# Recognition of a DUF3227 protein by a nanobody

The starting design is a 125-residue nanobody directed at a DUF3227 domain-containing protein from a Thermoproteota archaeon. Every structure and binding effect described here is a computed prediction, not a measurement.

Target sequence: MREDIMQDPVARKFNANFFEDMLANAVVETLEEILGSVATGAIIRMIAELNQSSRESALRDPKALHLGLLGLFGKEGKIIERRILQKLRNNVEAQIDVDGDFLEEIEKIGISYFML

Starting design: EVQLVESGGGLVQPGGSLTLSCAASGFSISGQIMAWYRQAPGKKRELVAGIGTTGFTDYMDSVKGRFTISRDNAKNSVYLQMNSLRAEDTAVYYCATERSPLSPRSEGLSDEPLWGQGTLVTVSS

Predicted starting complex, target first:
Amino acid sequence: MREDIMQDPVARKFNANFFEDMLANAVVETLEEILGSVATGAIIRMIAELNQSSRESALRDPKALHLGLLGLFGKEGKIIERRILQKLRNNVEAQIDVDGDFLEEIEKIGISYFML
Amino acid sequence: EVQLVESGGGLVQPGGSLTLSCAASGFSISGQIMAWYRQAPGKKRELVAGIGTTGFTDYMDSVKGRFTISRDNAKNSVYLQMNSLRAEDTAVYYCATERSPLSPRSEGLSDEPLWGQGTLVTVSS
Repeated sequence: MREDIMQDPVARKFNANFFEDMLANAVVETLEEILGSVATGAIIRMIAELNQSSRESALRDPKALHLGLLGLFGKEGKIIERRILQKLRNNVEAQIDVDGDFLEEIEKIGISYFML
Repeated sequence: EVQLVESGGGLVQPGGSLTLSCAASGFSISGQIMAWYRQAPGKKRELVAGIGTTGFTDYMDSVKGRFTISRDNAKNSVYLQMNSLRAEDTAVYYCATERSPLSPRSEGLSDEPLWGQGTLVTVSS
């Protein structure tokens, strides 16, 4: 290992995979806290159906989550998003505005992992 | 063929300005985080600026207020406007790409980062 190798694409790639699982867990935890386990399963299925994807894929797709939460809950979907961002912020060392735009804030987290 | 090509480097006096360009071909940058890195002689490559698919930007501290990253998805290009250049900005500048977390892996987008060949910026009296 001779190169003081640039802080490098492999480390960033690994962190990105971990982030997708972190997002999925934050979503499930948030919905379960608000609605309970049975309703959470139904909501995730509806988001996946709206996205025309598997439940696993929908949970890892921030655009699908955004559109699904707003479509199912209207303005109250923003409250759910805020709590998801709170959970993500607790697990990362990024400066996240939990009241900010959901998709922009999620991309900031990813950029932090890429840019570090 | 998939590639990134940087241009716009050159010799400039301290306090001067340059605009770097990065043209992508063989893929679309619209789903990608784009970044500029630099490597000075004898130093590690370091991140200078990044720009997300939402337009969000971030900068290393020493270039904040002096450098501006931008993207033009229609031209499949990324730019770095460098103002108030200093001797310590002398480096080879590289354009790079990474998949955005907004573009999940299931969409079939490439996970592999891609790098350009670099363009030399020299800031000298």

Residues are numbered sequentially along each chain, not by an antibody scheme. The nanobody gathers its three binding loops, the CDRs, around the target helix bearing E107. That glutamate takes hydrogen bonds from binder T53 and T54 in CDR2 and S100 in CDR3. Binder I33 in CDR1 and F56 in CDR2 cover target I111, while framework L47 meets target M115. CDR3 lays P101 against target F19 and L102 against target L103 and I106, then extends R105 to target N17 and E20. Binder E98 forms a salt bridge with target R12.

Each round modifies the best design so far, called the reference. Replacements are carried forward only when they improve on it.

Round 1. F56E, in CDR2, is predicted to be strongly deleterious. The phenylalanine ring rests on target K108 and I111, and with glutamate the model finds no reliable placement for the binder. Although a carboxylate could in principle pair with the lysine, this site seems to need a nonpolar surface against the isoleucine and the lysine's hydrocarbon stem.

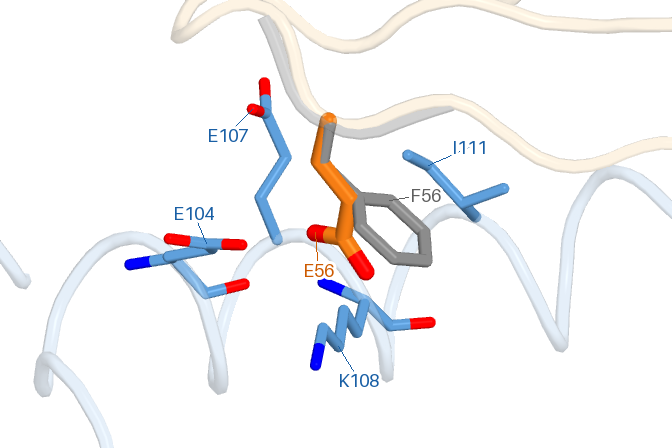
F56E overlaid on the reference pose near target K108 and I111, with the old side chain gray, the new one orange and target residues blue. In every panel, a dashed line is a polar contact in that particular model; the text goes by what most predictions agree on, which may be fewer bonds.

Round 2. G52H and F56D in CDR2, with P104E in CDR3, give a much poorer predicted binder. In the reference, G52 only grazes target E107 and I111, and P104 lies against target D61. The variant has no dependable pose. Crowding at position 52, loss of the ring and an acid placed beside target D61 are all plausible causes.

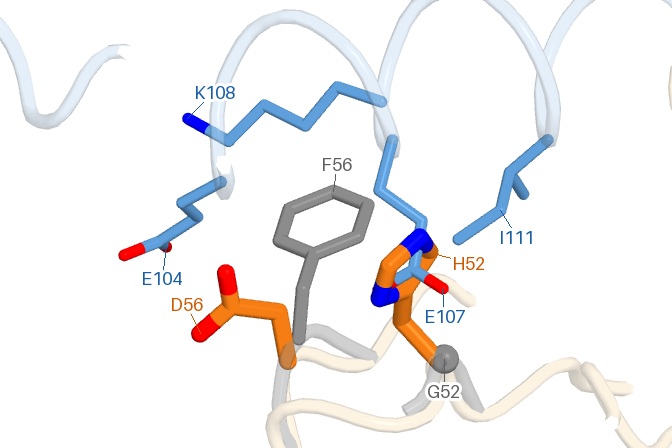
F56D and G52H on the reference pose, near target E107, K108 and I111.

Round 3. The CDR3 replacements E98Q, S103G and D111S are together predicted to be neutral. Q98 gives up the salt bridge to target R12 but touches target F14 as well as F114. S111 trades packing on target K13 for a hydrogen bond to the F14 backbone, and position 103 loses only a glancing contact. Binder R105 leaves target N17 and gains a salt bridge to target E20, so gains may offset losses.

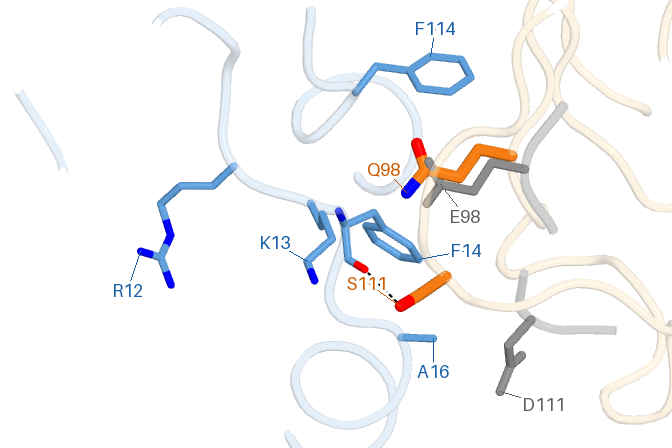
E98Q and D111S with target R12, K13, F14 and F114.

Round 4. With S100A, the nanobody is far less likely to bind, by the model. The replacement removes just the hydroxyl that bonds to target E107, yet the complex can no longer be placed with confidence. A carboxylate enclosed in an interface needs donors in place of water, and this serine probably supplies an important one.

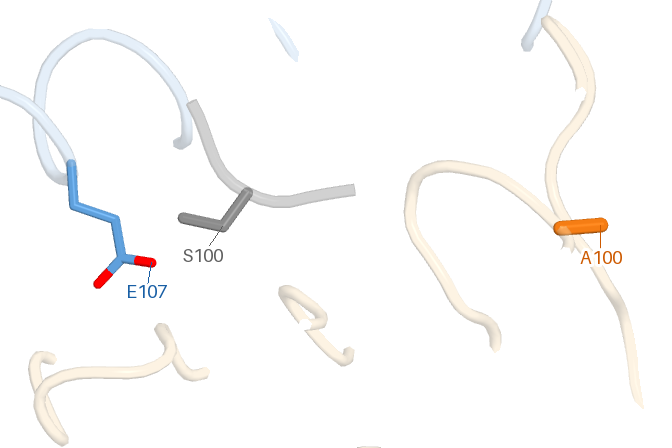
S100A on the reference pose, beside target E107.

Round 5. G52D, S100N and R105K are predicted to weaken binding greatly. Aspartate brings negative charge toward target E107, asparagine changes the reach of a donor to that same residue, and lysine replaces the arginine that meets target N17 and E20. No convincing pose emerges, and the three effects cannot be separated.

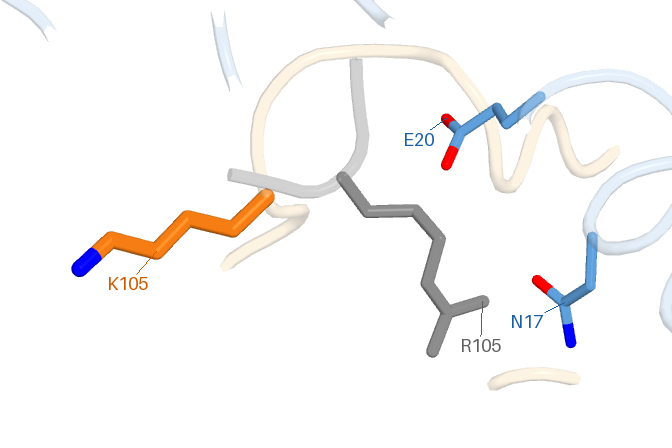
R105K on the reference pose, with target N17 and E20.

Round 6. D111S alone leaves predicted binding about the same. The aspartate's contact with target K13 goes, and the serine finds no lasting partner. Binder R105 again gains a salt bridge to target E20 while shedding other contacts. The K13 contact appears to matter little, and the starting design remains the reference.

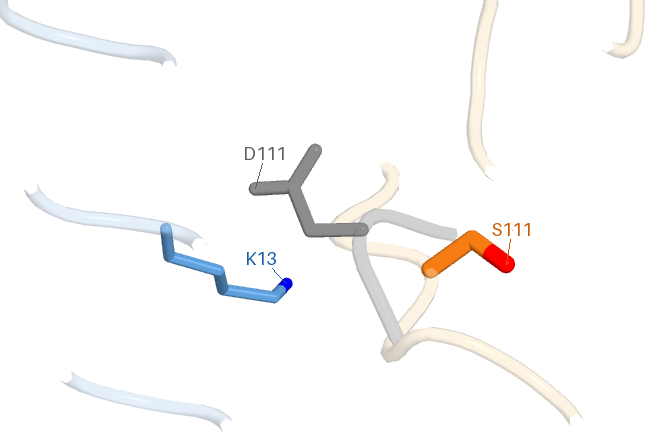
D111S beside target K13.

Round 7. L102H, in CDR3, makes a far poorer predicted binder. Leucine sits among target P62, L103, I106 and E107, in a largely hydrophobic patch. Histidine is flatter and more polar, which probably suits that patch badly, and the variant has no well-defined pose.

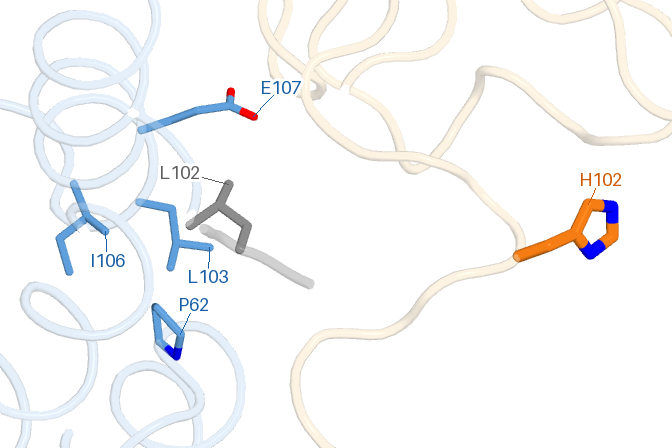
L102H on the reference pose, among target P62, L103, I106 and E107.

Round 8. The combination of G52E, S100G and L102T is predicted to be severely deleterious. All three positions border target E107: the first gains a like charge, the second loses its hydroxyl, and the third becomes shorter and more polar. Any of these could account for the model's failure to settle on a complex.

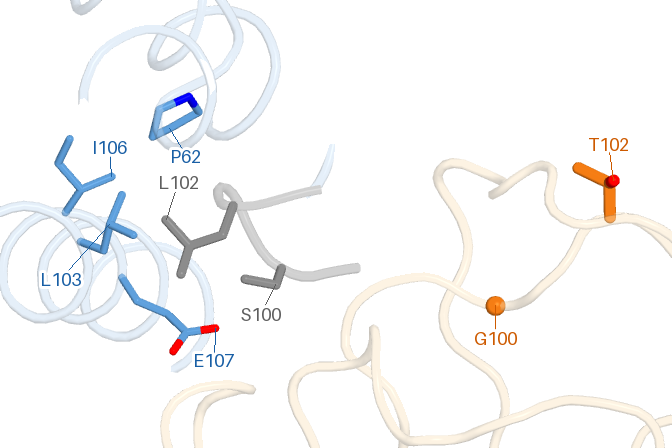
L102T and S100G on the reference pose, with target P62, L103, I106 and E107.

Round 9. L102T, P104G and P113A, all in CDR3, leave the design much less likely to bind, by the model. Threonine offers less to the leucine's hydrophobic patch, and glycine removes the ring that touches target D61. Binder P113 has no persistent contact, but losing two prolines may loosen the loop. The pose is uncertain, as is each replacement's share in the result.

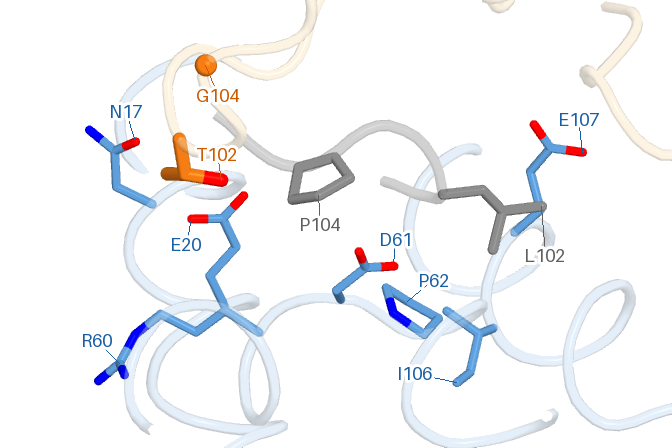
L102T and P104G on the reference pose, near target D61, P62 and I106.

Round 10. D58L, in CDR2, is predicted to be neutral. Aspartate has no regular partner, whereas leucine reaches target I111 and L116. Meanwhile binder P104 leaves target D61, and binder R105 exchanges some contacts for a salt bridge to target E20. The added hydrophobic contact brings no net advantage, so the leucine is not kept.

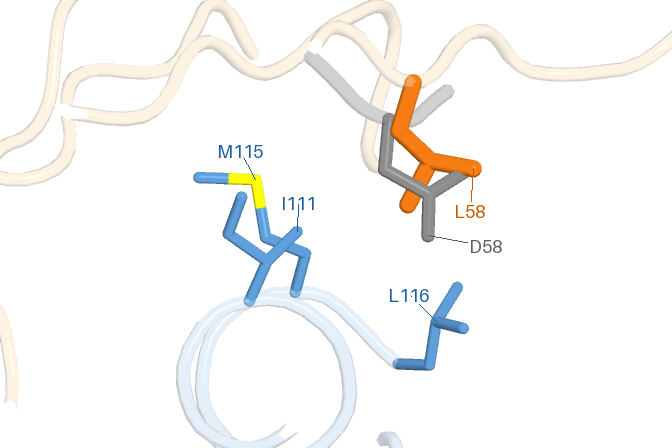
D58L with target I111, M115 and L116.

Round 11. S100E is predicted to weaken binding sharply. A small donor to target E107 becomes a longer acid that would be expected to repel it, and no trustworthy pose remains. Together with the alanine result, this suggests that the position needs its hydrogen bond.

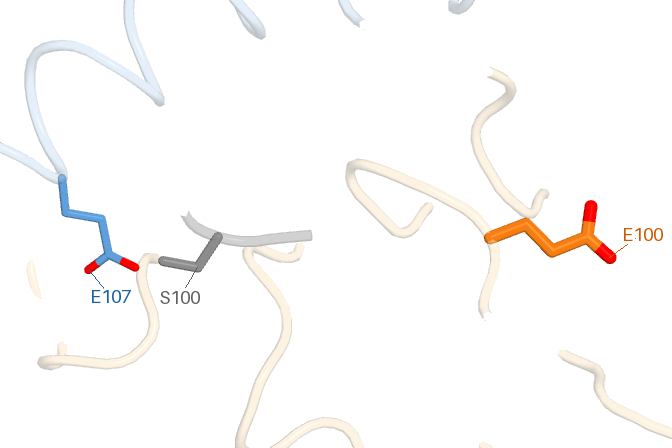
S100E on the reference pose, beside target E107.

Round 12. D58K, P104G and R105P produce a much better predicted binder, which becomes the reference. The pose shifts, with K58 lying against target L116 and G104 just brushing target R60 and D61. P105 rests on target R60, replacing the arginine's contacts with N17 and E20. Binder E98 and P101 gain contacts with target M6 and F114 respectively, and the backbone of binder D111 bonds to target R12. The binder's own E107 also escapes the like charge of target D61. The gain may come from this broad reseating, and no single replacement can be credited.

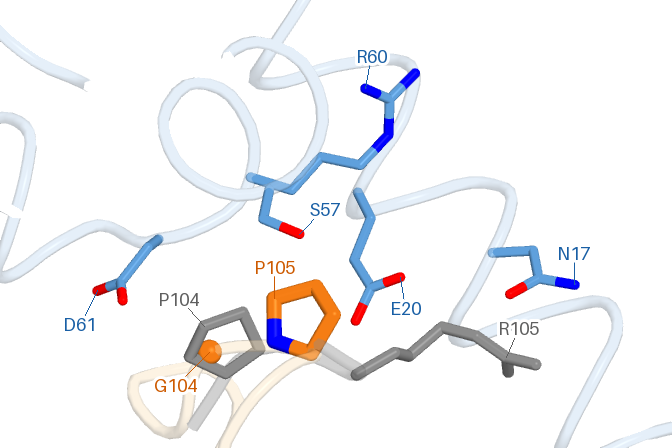
R105P and P104G with target N17, E20, R60 and D61.

Round 13. G50M, G104M and D111T are predicted to be highly deleterious. The methionines reach target I111 and D61 respectively, but the binder moves. Position 111 loses its bond to target R12, and binder I33, E98 and P105 part from target M115, M6 and R60. Filling the space beside the glycines may push the binder out of a better arrangement, though threonine could also contribute.

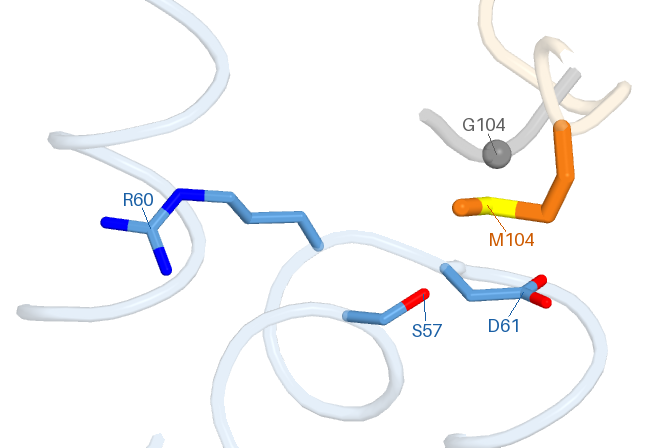
G104M near target S57, R60 and D61.

Round 14. With E98I, P101D and P113Y, binding is far less likely, by the model. In the reference, E98 touches target M6 and F114, P101 fits against target F19, E107, G110 and F114, and P113 meets target M6 and R12. The variant cannot be placed reliably. An aspartate between aromatic rings and a glutamate looks unfavorable, but its effect is not isolated.

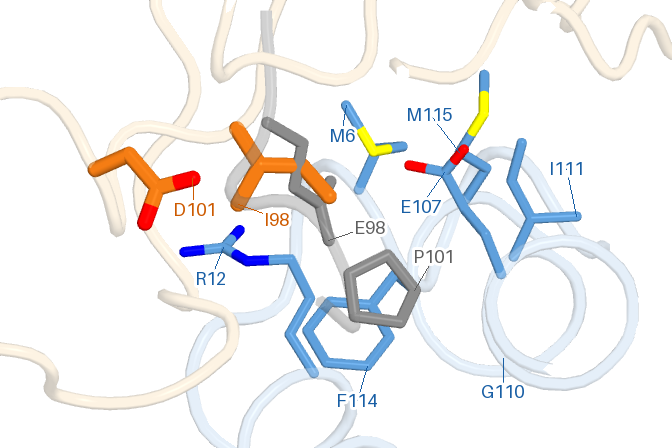
E98I and P101D on the reference pose, near target M6, E107 and F114.

Round 15. P105R is predicted to strengthen binding, and this variant becomes the reference. The restored arginine forms a salt bridge with target E20, while binder R99 loses its own to that residue. Binder I33, R45 and P101 gain contacts with target L116, Q7 and M115 respectively, although binder E98 leaves target M6 and F114. The earlier gain therefore seems to stem from D58K, P104G or both, which are retained.

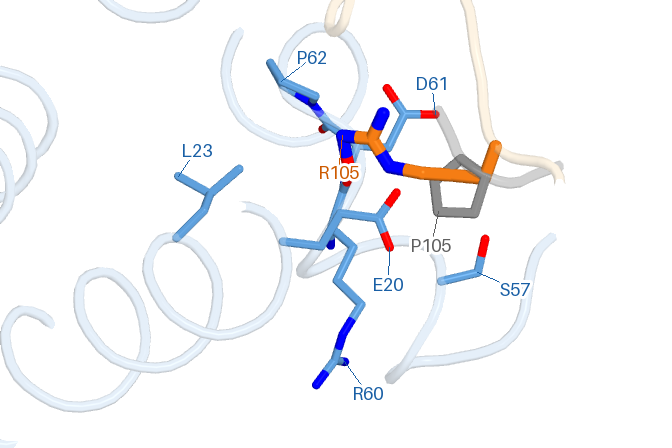
P105R with target E20, R60 and D61.

Round 16. E98Q yields a markedly poorer predicted binder. Glutamate pairs with target R12 and touches M115, whereas the uncharged glutamine lies against target F114. The pose shifts, and binder Y37, R45 and K58 lose packing on target M6, Q7 and L116. The salt bridge may hold this particular arrangement in place, since the same replacement is tolerated in round 3, with different companions and an earlier reference.

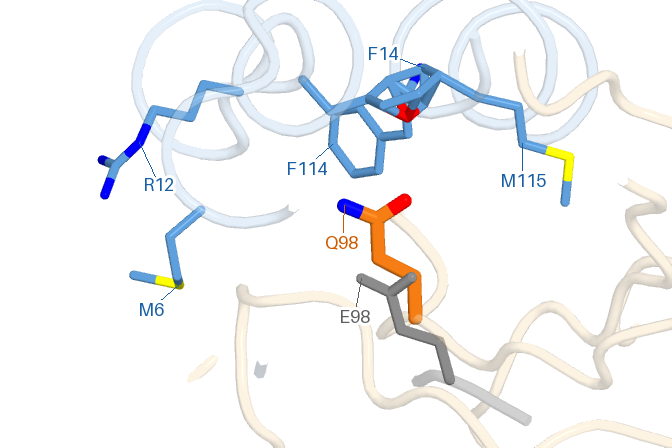
E98Q among target M6, R12, F114 and M115.

Round 17. K58L is predicted to be very deleterious. Despite the nearby positive charge of target R2, the lysine donates hydrogen bonds to the backbone of target S112 and L116 and lies along L116. Leucine cannot make those bonds, and the model loses its defined pose. Leucine is neutral in round 10, where it replaces an aspartate with no partner, so the penalty here probably reflects what lysine provides.

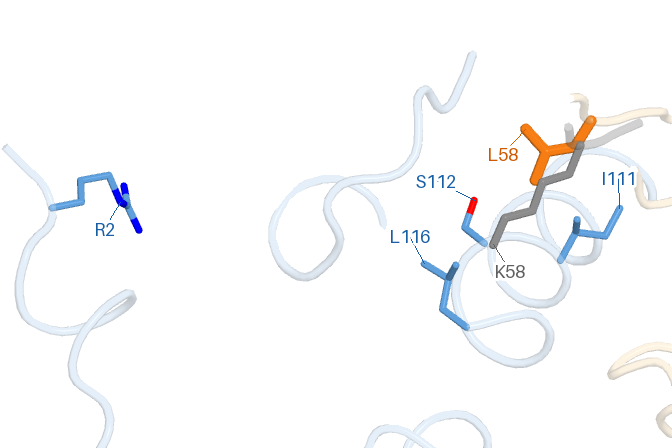
K58L on the reference pose, with target R2, S112 and L116.

Round 18. G52L is predicted to weaken binding substantially. Leucine presses against target E107, K108 and I111, a surface that glycine scarcely reaches. The binder shifts, and its F56, I33 and R45 lose packing on target I111, L116 and Q7. The side chain seems to act as a wedge, gaining local contact at the expense of the wider fit.

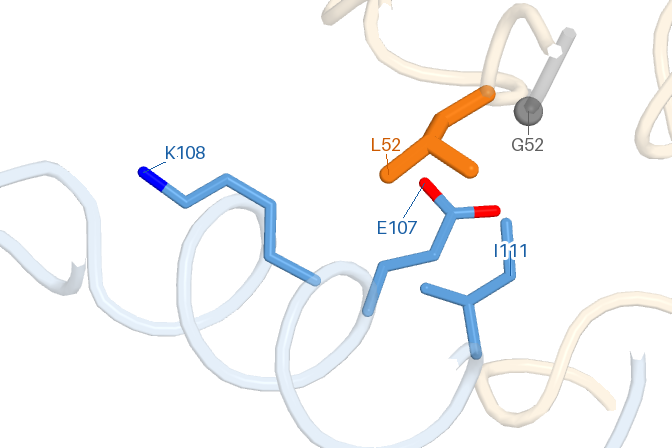
G52L against target E107, K108 and I111.

The best design overall is that of round 15. It differs from the start only by D58K and P104G, is a far better predicted binder, and has a confidently modelled interface.

Final design: EVQLVESGGGLVQPGGSLTLSCAASGFSISGQIMAWYRQAPGKKRELVAGIGTTGFTKYMDSVKGRFTISRDNAKNSVYLQMNSLRAEDTAVYYCATERSPLSGRSEGLSDEPLWGQGTLVTVSS

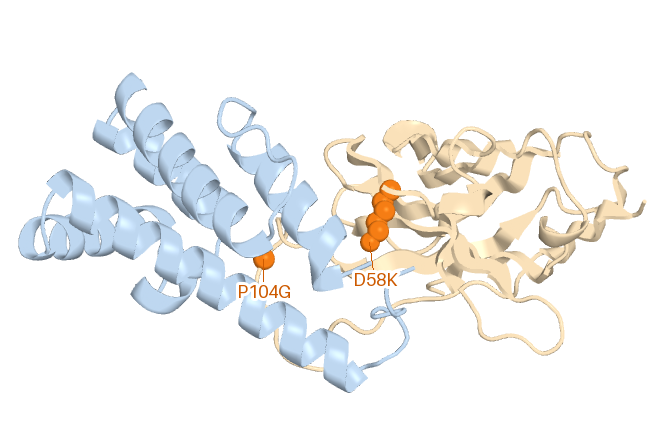
The final complex, with the target pale blue, the binder pale orange and the side chains that differ from the start as orange spheres.

The predictions favor a binder that surrounds target E107 with hydrogen-bond donors, here T53, T54 and S100, and flanks them with nonpolar side chains: an aromatic ring at 56, proline at 101 and leucine at 102. Farther out, they favor binder E98 opposite target R12, binder R105 opposite target E20, and a lysine at 58 that reaches the backbone of the target's C-terminal segment. Glycine at binder position 104 accompanies that lysine, though its own contribution is untested. The framework completes the modelled interface, with Y37 and R45 on the target's N-terminal segment and L47 on target L116.

The predictions disfavor new acids near target E107, loss of the binder's S100 hydroxyl, polar replacements at binder positions 56 and 102, and added bulk at binder G52. Extra contact at one position is best avoided when it unseats the contacts around it.